The target is a nucleic acid-binding protein from Planctomycetia, and the sequence shown may be only one of its domains.

Target: MLEKFRDDAVFADAHYWIAMLNPCDQWHQQVRIVSERLGKVTIVTTDEVLTEVLNAFSGYGKGPRNAVCGLLYRMRLNKSIVIVEQSRASFDFGLSLYDARNDKGYSLVDCISMNTMRRMVIQRILTADQHFAQEGFTVLIK
Starting nanobody, numbered sequentially along the chain: QVQLQESGGGLVQAGGSLRLSCAASGNTSRIYTMGWYRQAPGKEREFVAAINRGGNTNYADSVKGRFTISRDNAKNTVYLQMNSLKPEDTAVYYCASNDFQYWGQGTQVTVSS

Backbone model:
């Protein structure tokens, strides 16, 4: 039986942030509900995840682009959010996992996130992506 | 800013034990996880062990059963108890927080035959 977590920190991938910002996203209502249920919790994410979030809003004009930048600014001020910086190490460890799972459809960002979760001892992730369940993580958006 | 200070390294015979300490100071409110990495000469840094705020742990396969990480929340300090040491454990051991965000200066561990 896996060790029971006493601290319920969660990792948030790009699906979570995109759905939170875009009321028309198919997951918008579900991520709001899950966020309310989680209550006070440390949220961990990465520069690589945030790169994907910023890229998702690139073509939508000034309004959405300003909104996503505003989100990042607020995240940096929020003491309950930990943003793990990108590094050569995160890239190289991510690539090693990417190579080791050559039979899976994991993106490099997924691999970096999986490595971050393992090294920070985080079990739960705010995503709908079942790739994380394949690696033994608990996926919170269904 | 967060500062991490390691201590407890040294020379020990194979089969012996050492206890490393890492004290965190500065703006520690965002530290969720603390852990240890090591680097042998000519090799890349490798993960050793981590402990999160709730006391849950993760270990590299090469050290499972021999090393134990623990945490004193009141002192913002983590410890690495290293038992049954092998020459292959010889390295500079670095304390780290939040998966590489902050690093200590390292402490040398040398295991002789």
């Amino acid at each position: 039986m896996l060790e029971k977590f006493r601290d319920d920190a969660v990792f948030a991938d790009a699906h979570y942030w995109i759905a939170m910002l875009n009321p028309c996203d198919q997951w918008h209502q579900q991520v709001r509900i899950v966020s309310e249920r989680l209550g006070k919790v440390t949220i961990v994410t990465t520069d690589e995840v945030l790169t994907e979030v910023l890229n998702a809003f690139s073509g939508y004009g000034k309004g959405p682009r300003n909104a996503v930048c505003g989100l990042l600014y607020r995240m940096r001020l929020n003491k309950s959010i930990v943003i793990v910086e990108q590094s050569r190490a995160s890239f190289d460890f991510g690539l090693s996992l990417y190579d080791a799972r050559n039979d899976k459809g994991y993106s490099l960002v997924d691999c970096i996130s999986m490595n971050t979760m393992r090294r920070m001892v985080i079990q739960r992730i705010l995503t709908a992506d079942q790739h994380f369940a394949q690696e033994g993580f608990t996926v919170l958006i269904k | 800013q967060v500062q991490l200070q390691e201590s407890g390294g040294g020379l020990v015979q194979a089969g012996g034990s050492l206890r490393l300490s890492c004290a965190a100071s500065g703006n520690t409110s965002r530290i969720y996880t603390m852990g240890w990495y090591r680097q042998a000469p000519g090799k890349e840094r490798e993960f050793v062990a981590a402990i999160n705020r709730g006391g849950n742990t993760n270990y590299a396969d090469s050290v499972k059963g021999r090393f134990t990480i623990s945490r004193d929340n009141a002192k913002n300090t983590v410890y690495l108890q290293m038992n049954s040491l092998k020459p292959e454990d010889t390295a500079v051991y670095y304390c780290a927080s939040n998966d590489f965000q902050y690093w200590g200066q390292g402490t040398q561990v040398t295991v002789s035959s």

Every structure and every verdict on binding below is computed from a modelled interface; none has been measured.

The first trial changes N58K/F100Y/Q101E. In the start, CDR2's N58 hydrogen-bonds to the backbone of target R118. In CDR3, F100 rests against target F93 and R119, while Q101 hydrogen-bonds to the backbone of I83. What happens when all three change together?

Prediction: the set is computed to be unfavorable, so the starting design remains the working design. K58 keeps only faint contact with R118 and V121, and Y100 stays against F93 and R119. E101 moves to V84 and E85, where it gains a hydrogen bond to E85's backbone but also brings one negative charge near another. That repulsion is a likely cost, though the trial cannot separate it from the loss at 58.

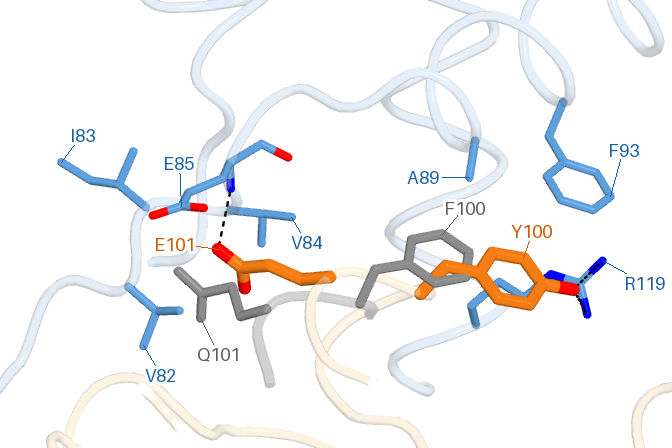
The changes Q101E and F100Y near target residues I83, V84, E85, F93 and R119, with the old side chains gray, the new ones orange and the target's residues blue. The close-ups each come from a single predicted structure, whose polar contacts are dashed; the description keeps to bonds found in a majority of the models.

Now take R30Y/D99R. CDR1's R30 hydrogen-bonds to the backbone of target R76, and CDR3's D99 lies against R119 and M120. Could an aromatic ring at 30 and a reversed charge at 99 serve better?

Prediction: this pair, too, is computed to be unfavorable, and the working design is unchanged. Y30 only grazes R76 and V82. R99 finds plenty: a salt bridge with target E48, contact with V84 and T116, and hydrogen bonds to T116 and to E85's backbone. Yet Y37 loses R119, N58 loses its bond to R118, and Q101 loses its bond to I83. The new salt bridge probably does not repay those losses.

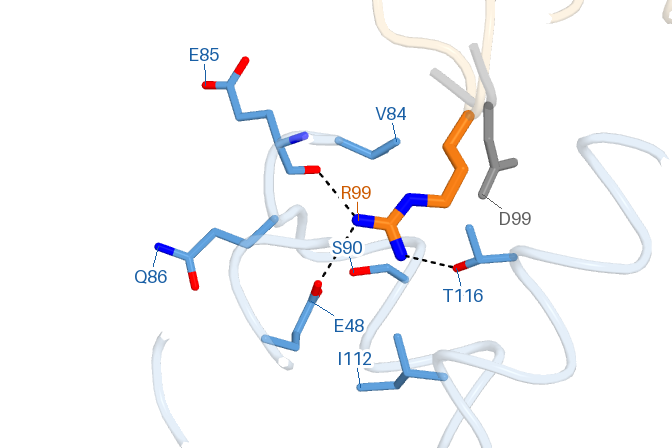
The change D99R near target residues E48, V84, E85 and T116.

Suppose instead that position 30 keeps its positive charge and position 101 gives up its polar side chain: R30K/Q101P. The residues being replaced hydrogen-bond to the backbones of target R76 and I83 respectively. Does the trade pay?

Prediction: it is computed to be favorable, and both changes carry forward. K30 now hydrogen-bonds to the backbones of R76, N78 and I81 and lies along K79. P101 has no lasting contact of its own. Nearby, Y37 reaches F93, N98 reaches V82, and F100 exchanges F93 for E85. The added bonds at K30 are a plausible source of the gain, but the two changes came together and neither can claim it alone.

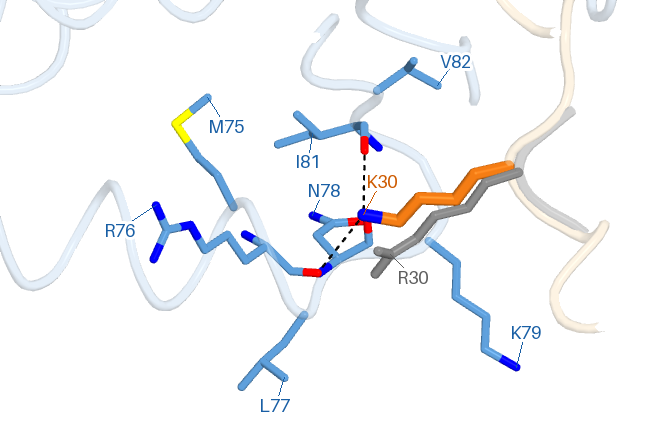
The change R30K near target residues R76, N78, K79 and I81.

With K30 and P101 in the working design, the next trial is K30Y/F100Y. K30 holds those three backbone bonds, and F100 sits against target E85. Can two tyrosines take over?

Prediction: the pair is computed to be strongly unfavorable, and K30 and F100 stay. Y30 makes none of the lysine's hydrogen bonds and only brushes I81 and V82. Y100 does well for contacts, meeting A89, F93 and R119, and P101 gains E85, while D99 loses M120. The likeliest cost is the lost bonding at 30.

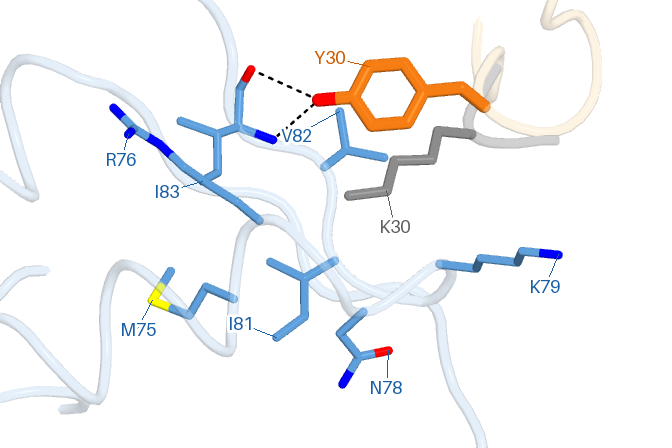
The change K30Y near target residues R76, N78, K79, I81 and V82.

What about G54V/D99N/F100M? G54, in CDR2, hardly meets target D7. D99 lies against R119 and M120, and F100 against E85. One change adds bulk, one removes a charge, and one replaces an aromatic ring with a flexible, greasy chain.

Prediction: the trio is computed to be favorable, and all three changes join the working design. V54 now rests against D7, N99 keeps both of D99's neighbors, and M100 settles on V84. P101 touches E85 and S87, and Y102 gains a hydrogen bond to E85. A nonpolar methionine beside a nonpolar valine is a sensible match, but the credit belongs to the set.

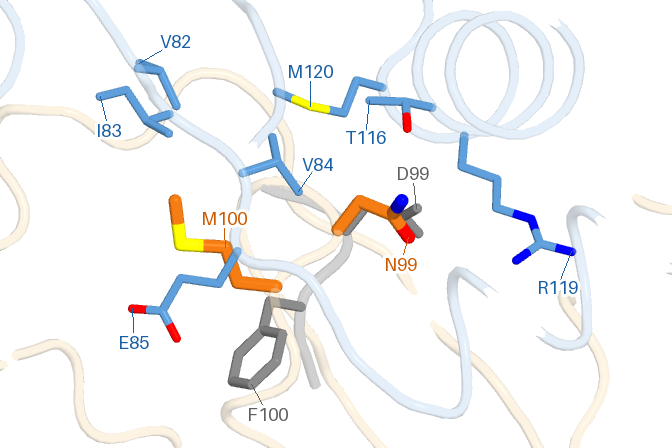
The changes D99N and F100M near target residues V84, E85, R119 and M120.

The next trial shrinks one contact residue and reshapes two others: K30G/T33I/P101T. K30 hydrogen-bonds to the backbones of N78 and I81 and lies along K79. T33 hydrogen-bonds to the backbone of M120 and touches its side chain. P101 meets E85 and S87. How much of this can be given up?

Prediction: the combination is computed to be strongly unfavorable, so the working design holds. The model offers no placement firm enough to read new contacts from. Glycine and isoleucine have no side-chain polar group to replace the bonds at 30 and 33, which may well contribute.

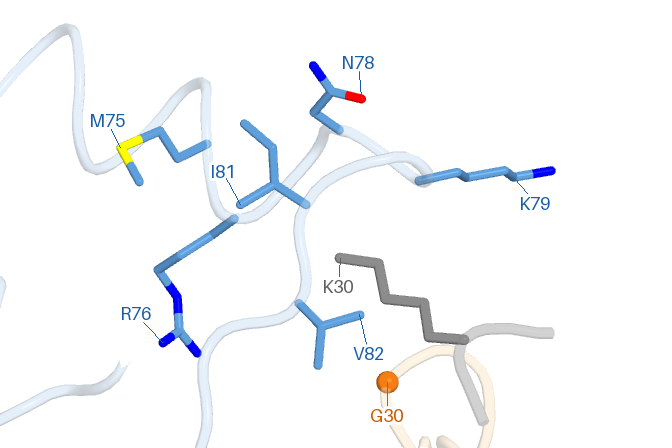
The change K30G near target residues N78, K79 and I81.

Consider R53Y/N56D/P101N. In CDR2, R53 forms a salt bridge with target D7 and hydrogen-bonds to T42, while N56 lies loosely near D8 and V121. P101 touches E85 and S87. Is the arginine's charge needed?

Prediction: the trial is computed to be strongly unfavorable, and nothing is carried forward. Again the modelled complex is too uncertain for contacts to be assigned. Tyrosine cannot supply the positive charge that faces D7, and N56D adds a negative charge near D8; both could hurt.

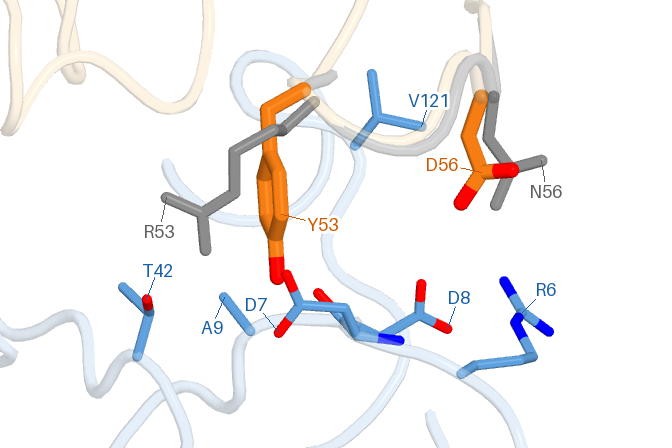
The changes R53Y and N56D, laid onto the earlier design's pose, near target residues D7, D8, T42 and V121.

Now T57V/N58A/P101A. T57 just grazes V121, N58 hydrogen-bonds to R118's backbone, and P101 rests on E85 and S87. What do three small nonpolar side chains do here?

Prediction: they are computed to be strongly unfavorable, and the working design keeps its residues. V57 grazes V121 as before, but A58 loses the hydrogen bond and A101 scarcely meets E85. N99 gains contact and a hydrogen bond with T116, and M100 moves from V84 to A89, while K30 loses K79 and N98 loses V82. Alanine's small size and lack of a polar group probably matter at 58 and 101.

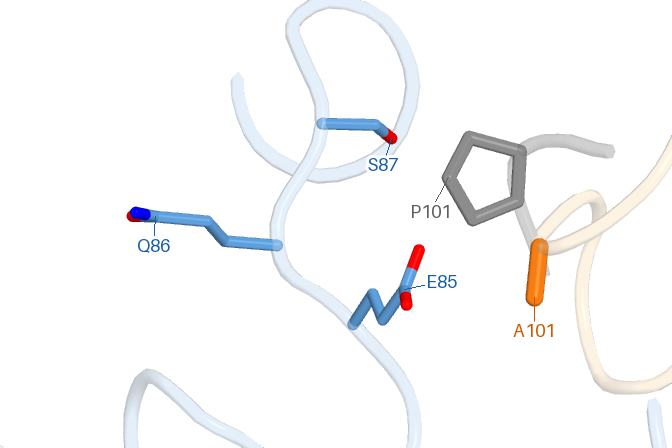
The change P101A near target residues E85 and S87.

Would K30Y/N99R do better now that the surroundings have changed? K30 still bonds to the backbones of N78 and I81 and lies along K79; N99 sits against R119 and M120.

Prediction: the pair is computed to be strongly unfavorable, leaving K30 and N99 in place. No reliable new contacts can be read. One reasonable inference is that R99 brings a positive charge toward R119, while Y30 gives up the lysine's charge.

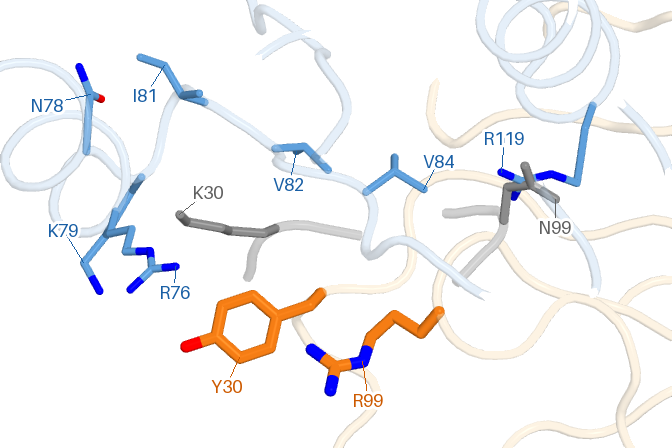
The changes K30Y and N99R near target residues N78, K79, I81 and R119.

The next trial, V54G/M100Y, restores the original glycine at 54 and puts tyrosine at 100. V54 rests against D7 and M100 against V84. Are those contacts worth keeping?

Prediction: the swap is computed to be unfavorable, though less severely than the previous one, and V54 and M100 remain. G54 barely meets D7, and Y100 moves to A89 and S90. Y32 and R53 gain contact with D7, Y32 with a hydrogen bond to its backbone, but N98 loses V82. The contacts do not clearly explain the result, since there are gains as well as losses.

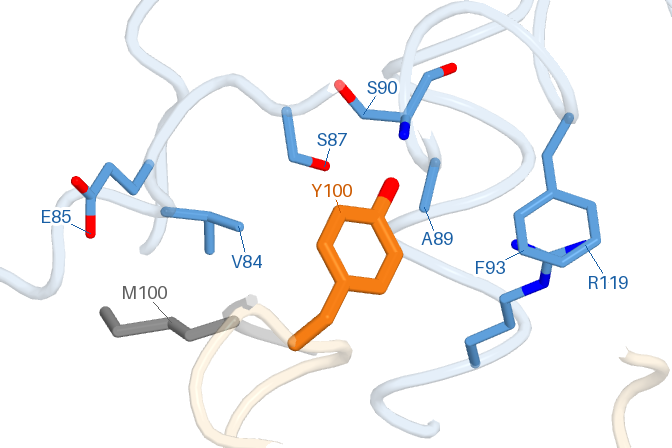
The change M100Y near target residues V84, A89 and S90.

Can leucine replace polar contact residues? K30L/Y32L/N99L tests three at once. K30 bonds to the backbones of N78 and I81; Y32 touches D8, A9, M120 and I122 and hydrogen-bonds to A9's backbone; N99 meets R119 and M120.

Prediction: the answer is computed to be strongly unfavorable, and the working design stands. L30 holds nothing steadily. L32 finds T42, V82 and M120, and L99 adds T116 to its neighbors, but contacts from N98, M100 and P101 also drop away. Leucine cannot make the side-chain hydrogen bonds that K30 and Y32 provide, a likely part of the cost.

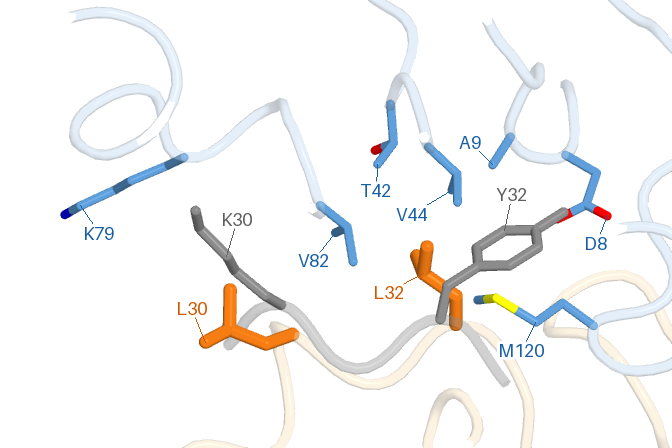
The changes Y32L and K30L near target residues A9, T42, K79, V82 and M120.

Next, T57W/N99R. T57 only skims V121, and N99 lies against R119 and M120. Is there room for a large ring at 57 and a positive charge at 99?

Prediction: the two are computed to be strongly unfavorable, and neither is kept. The pose is too uncertain to show what they touch. Charge repulsion between R99 and R119 is a possible reason, and tryptophan's bulk is another; the trial does not divide the blame.

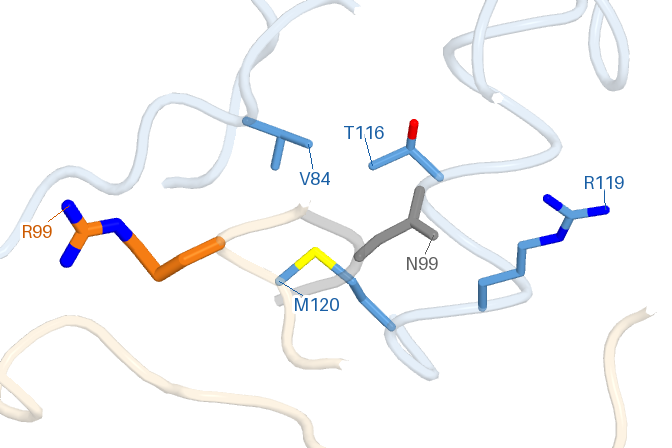
The change N99R, laid onto the earlier design's pose, near target residues T116, R119 and M120.

Then there is Y32H/R53K/N98V. Y32 touches D8, A9, M120 and I122 and bonds to A9's backbone. R53 has its salt bridge with D7 and its bond to T42. N98 sits on V82 and M120. Is a milder substitution at each site tolerated?

Prediction: together they are computed to be strongly unfavorable, and all three original residues stay. With no dependable pose, the contacts cannot say which change matters most. K53 keeps the positive charge, so charge alone does not account for the result; the smaller ring of H32 may contribute.

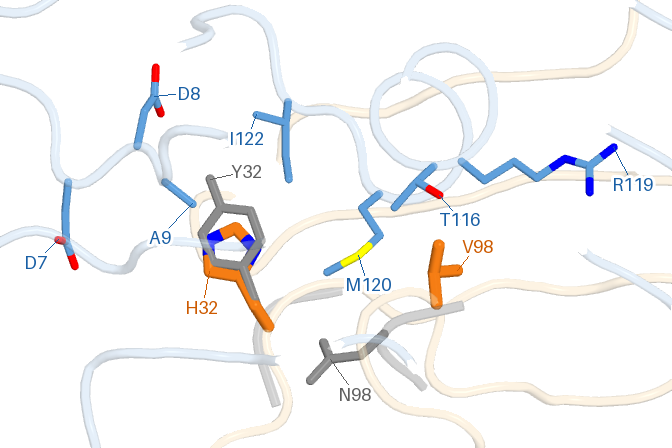
The changes Y32H and N98V, laid onto the earlier design's pose, near target residues D8, A9, M120 and I122.

Try Y32I/N99F/P101D. The residues replaced are Y32, with its contacts around A9 and M120; N99, against R119 and M120; and P101, against E85 and S87. Can more greasy surface and one new acid improve the fit?

Prediction: the trio is computed to be strongly unfavorable, and the working design is retained. The whole pose shifts. I32 meets T42, V82 and M120, and F99 gathers F93, T116, R119 and M120. D101 hydrogen-bonds to E85's backbone but sets two negative charges close together, a probable penalty. Y102 also loses its bond to E85.

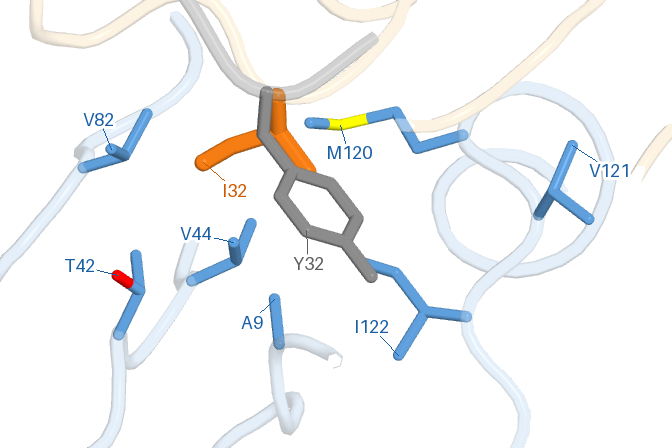
The change Y32I near target residues A9, T42, V82 and M120.

What if Y32G/N98H/Y102Q removes two aromatic rings and adds another? Y32 holds its place by A9 and M120, N98 lies on V82 and M120, and Y102 touches and hydrogen-bonds to E85.

Prediction: this set is computed to be strongly unfavorable, and none of it advances. The model commits to no clear arrangement. Glycine has no side chain with which to replace Y32's broad contact, so lost size is a fair inference there.

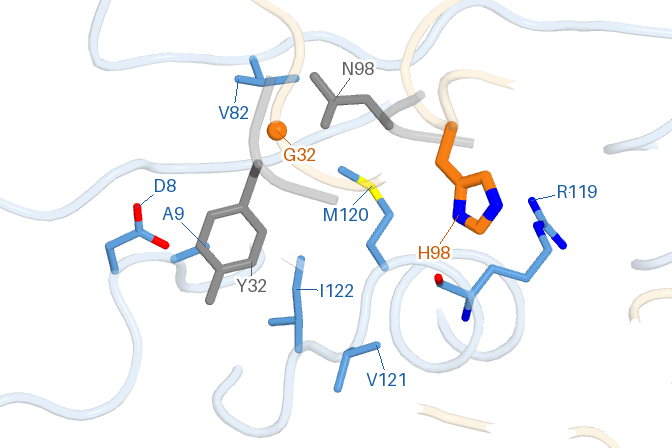
The changes N98H and Y32G near target residues A9, V82, M120 and I122.

Finally, Y32V/N52K/R53N. Y32 and R53 have the contacts already described, while N52 rests against V121 and hydrogen-bonds to its backbone. Which of these survive?

Prediction: the trial is computed to be strongly unfavorable, and the working design stands. K52 keeps both of N52's contacts, but V32 retains only M120 and N53 holds nothing steadily. The pose shifts, and N98, M100 and Y102 each lose a contact. Losing the ring at 32 and the positive charge at 53 offers a plausible explanation.

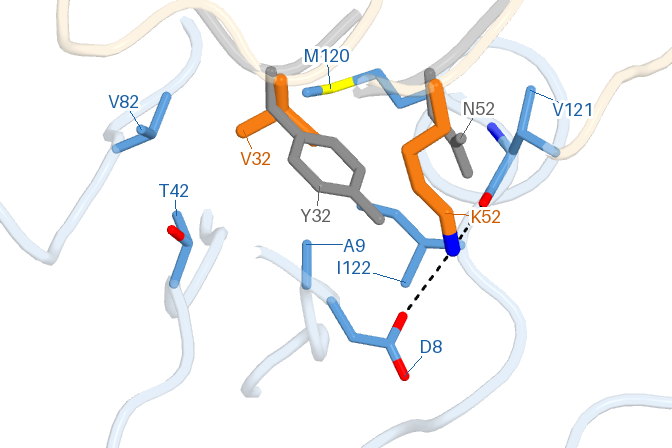
The changes Y32V and N52K near target residues A9, M120, V121 and I122.

The overall best is therefore the working design from the G54V/D99N/F100M trial, which also carries R30K/Q101P. It is computed to be far more favorable than the start.

Final design: QVQLQESGGGLVQAGGSLRLSCAASGNTSKIYTMGWYRQAPGKEREFVAAINRVGNTNYADSVKGRFTISRDNAKNTVYLQMNSLKPEDTAVYYCASNNMPYWGQGTQVTVSS

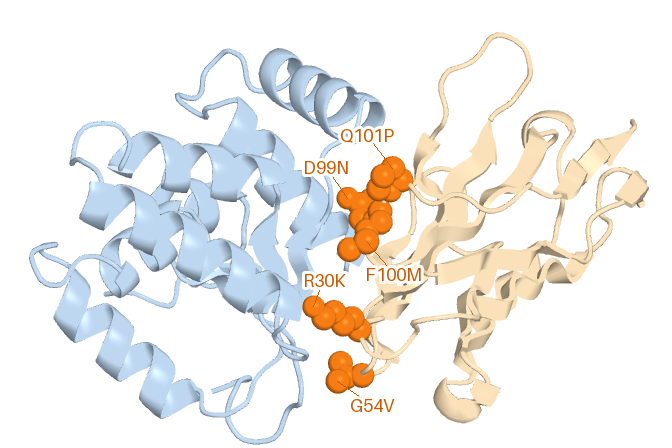
The whole final complex, with the target pale blue, the binder pale orange and the side chains that differ from the start shown as orange spheres.

What, then, does this target want from a binder? In CDR1, the predictions favor a long, positively charged side chain at 30, able to hydrogen-bond to the backbone of the target's N78 and I81; tyrosine, leucine and glycine all appear only in unfavorable sets. They favor tyrosine at 32, beside A9 and M120, over every smaller replacement tried. T33, bonded to M120's backbone, is best kept.

In CDR2, they favor arginine at 53, facing D7 and T42, and asparagine at 58, bonded to R118's backbone. Valine at 54 belongs to a favorable set, but its own share is unproven. N52 also bonds to V121's backbone, and its one replacement keeps those contacts, so that trial says little about it.

In CDR3, they favor a small, uncharged polar residue at 99, beside R119 and M120; arginine there fares badly in every set. Methionine at 100 suits V84, while tyrosine there never appears in a favorable set. Proline at 101 is the safest choice beside E85, where acids risk repulsion. N98 and Y102 are best left alone, since their replacements appear only in unfavorable sets.

Above all, avoid trading established hydrogen bonds for extra greasy contact, and do not count on a new salt bridge to pay for bonds lost elsewhere. Because changes were always tried in groups, these are leanings about single positions, not proofs, and only an experiment can show whether the design binds.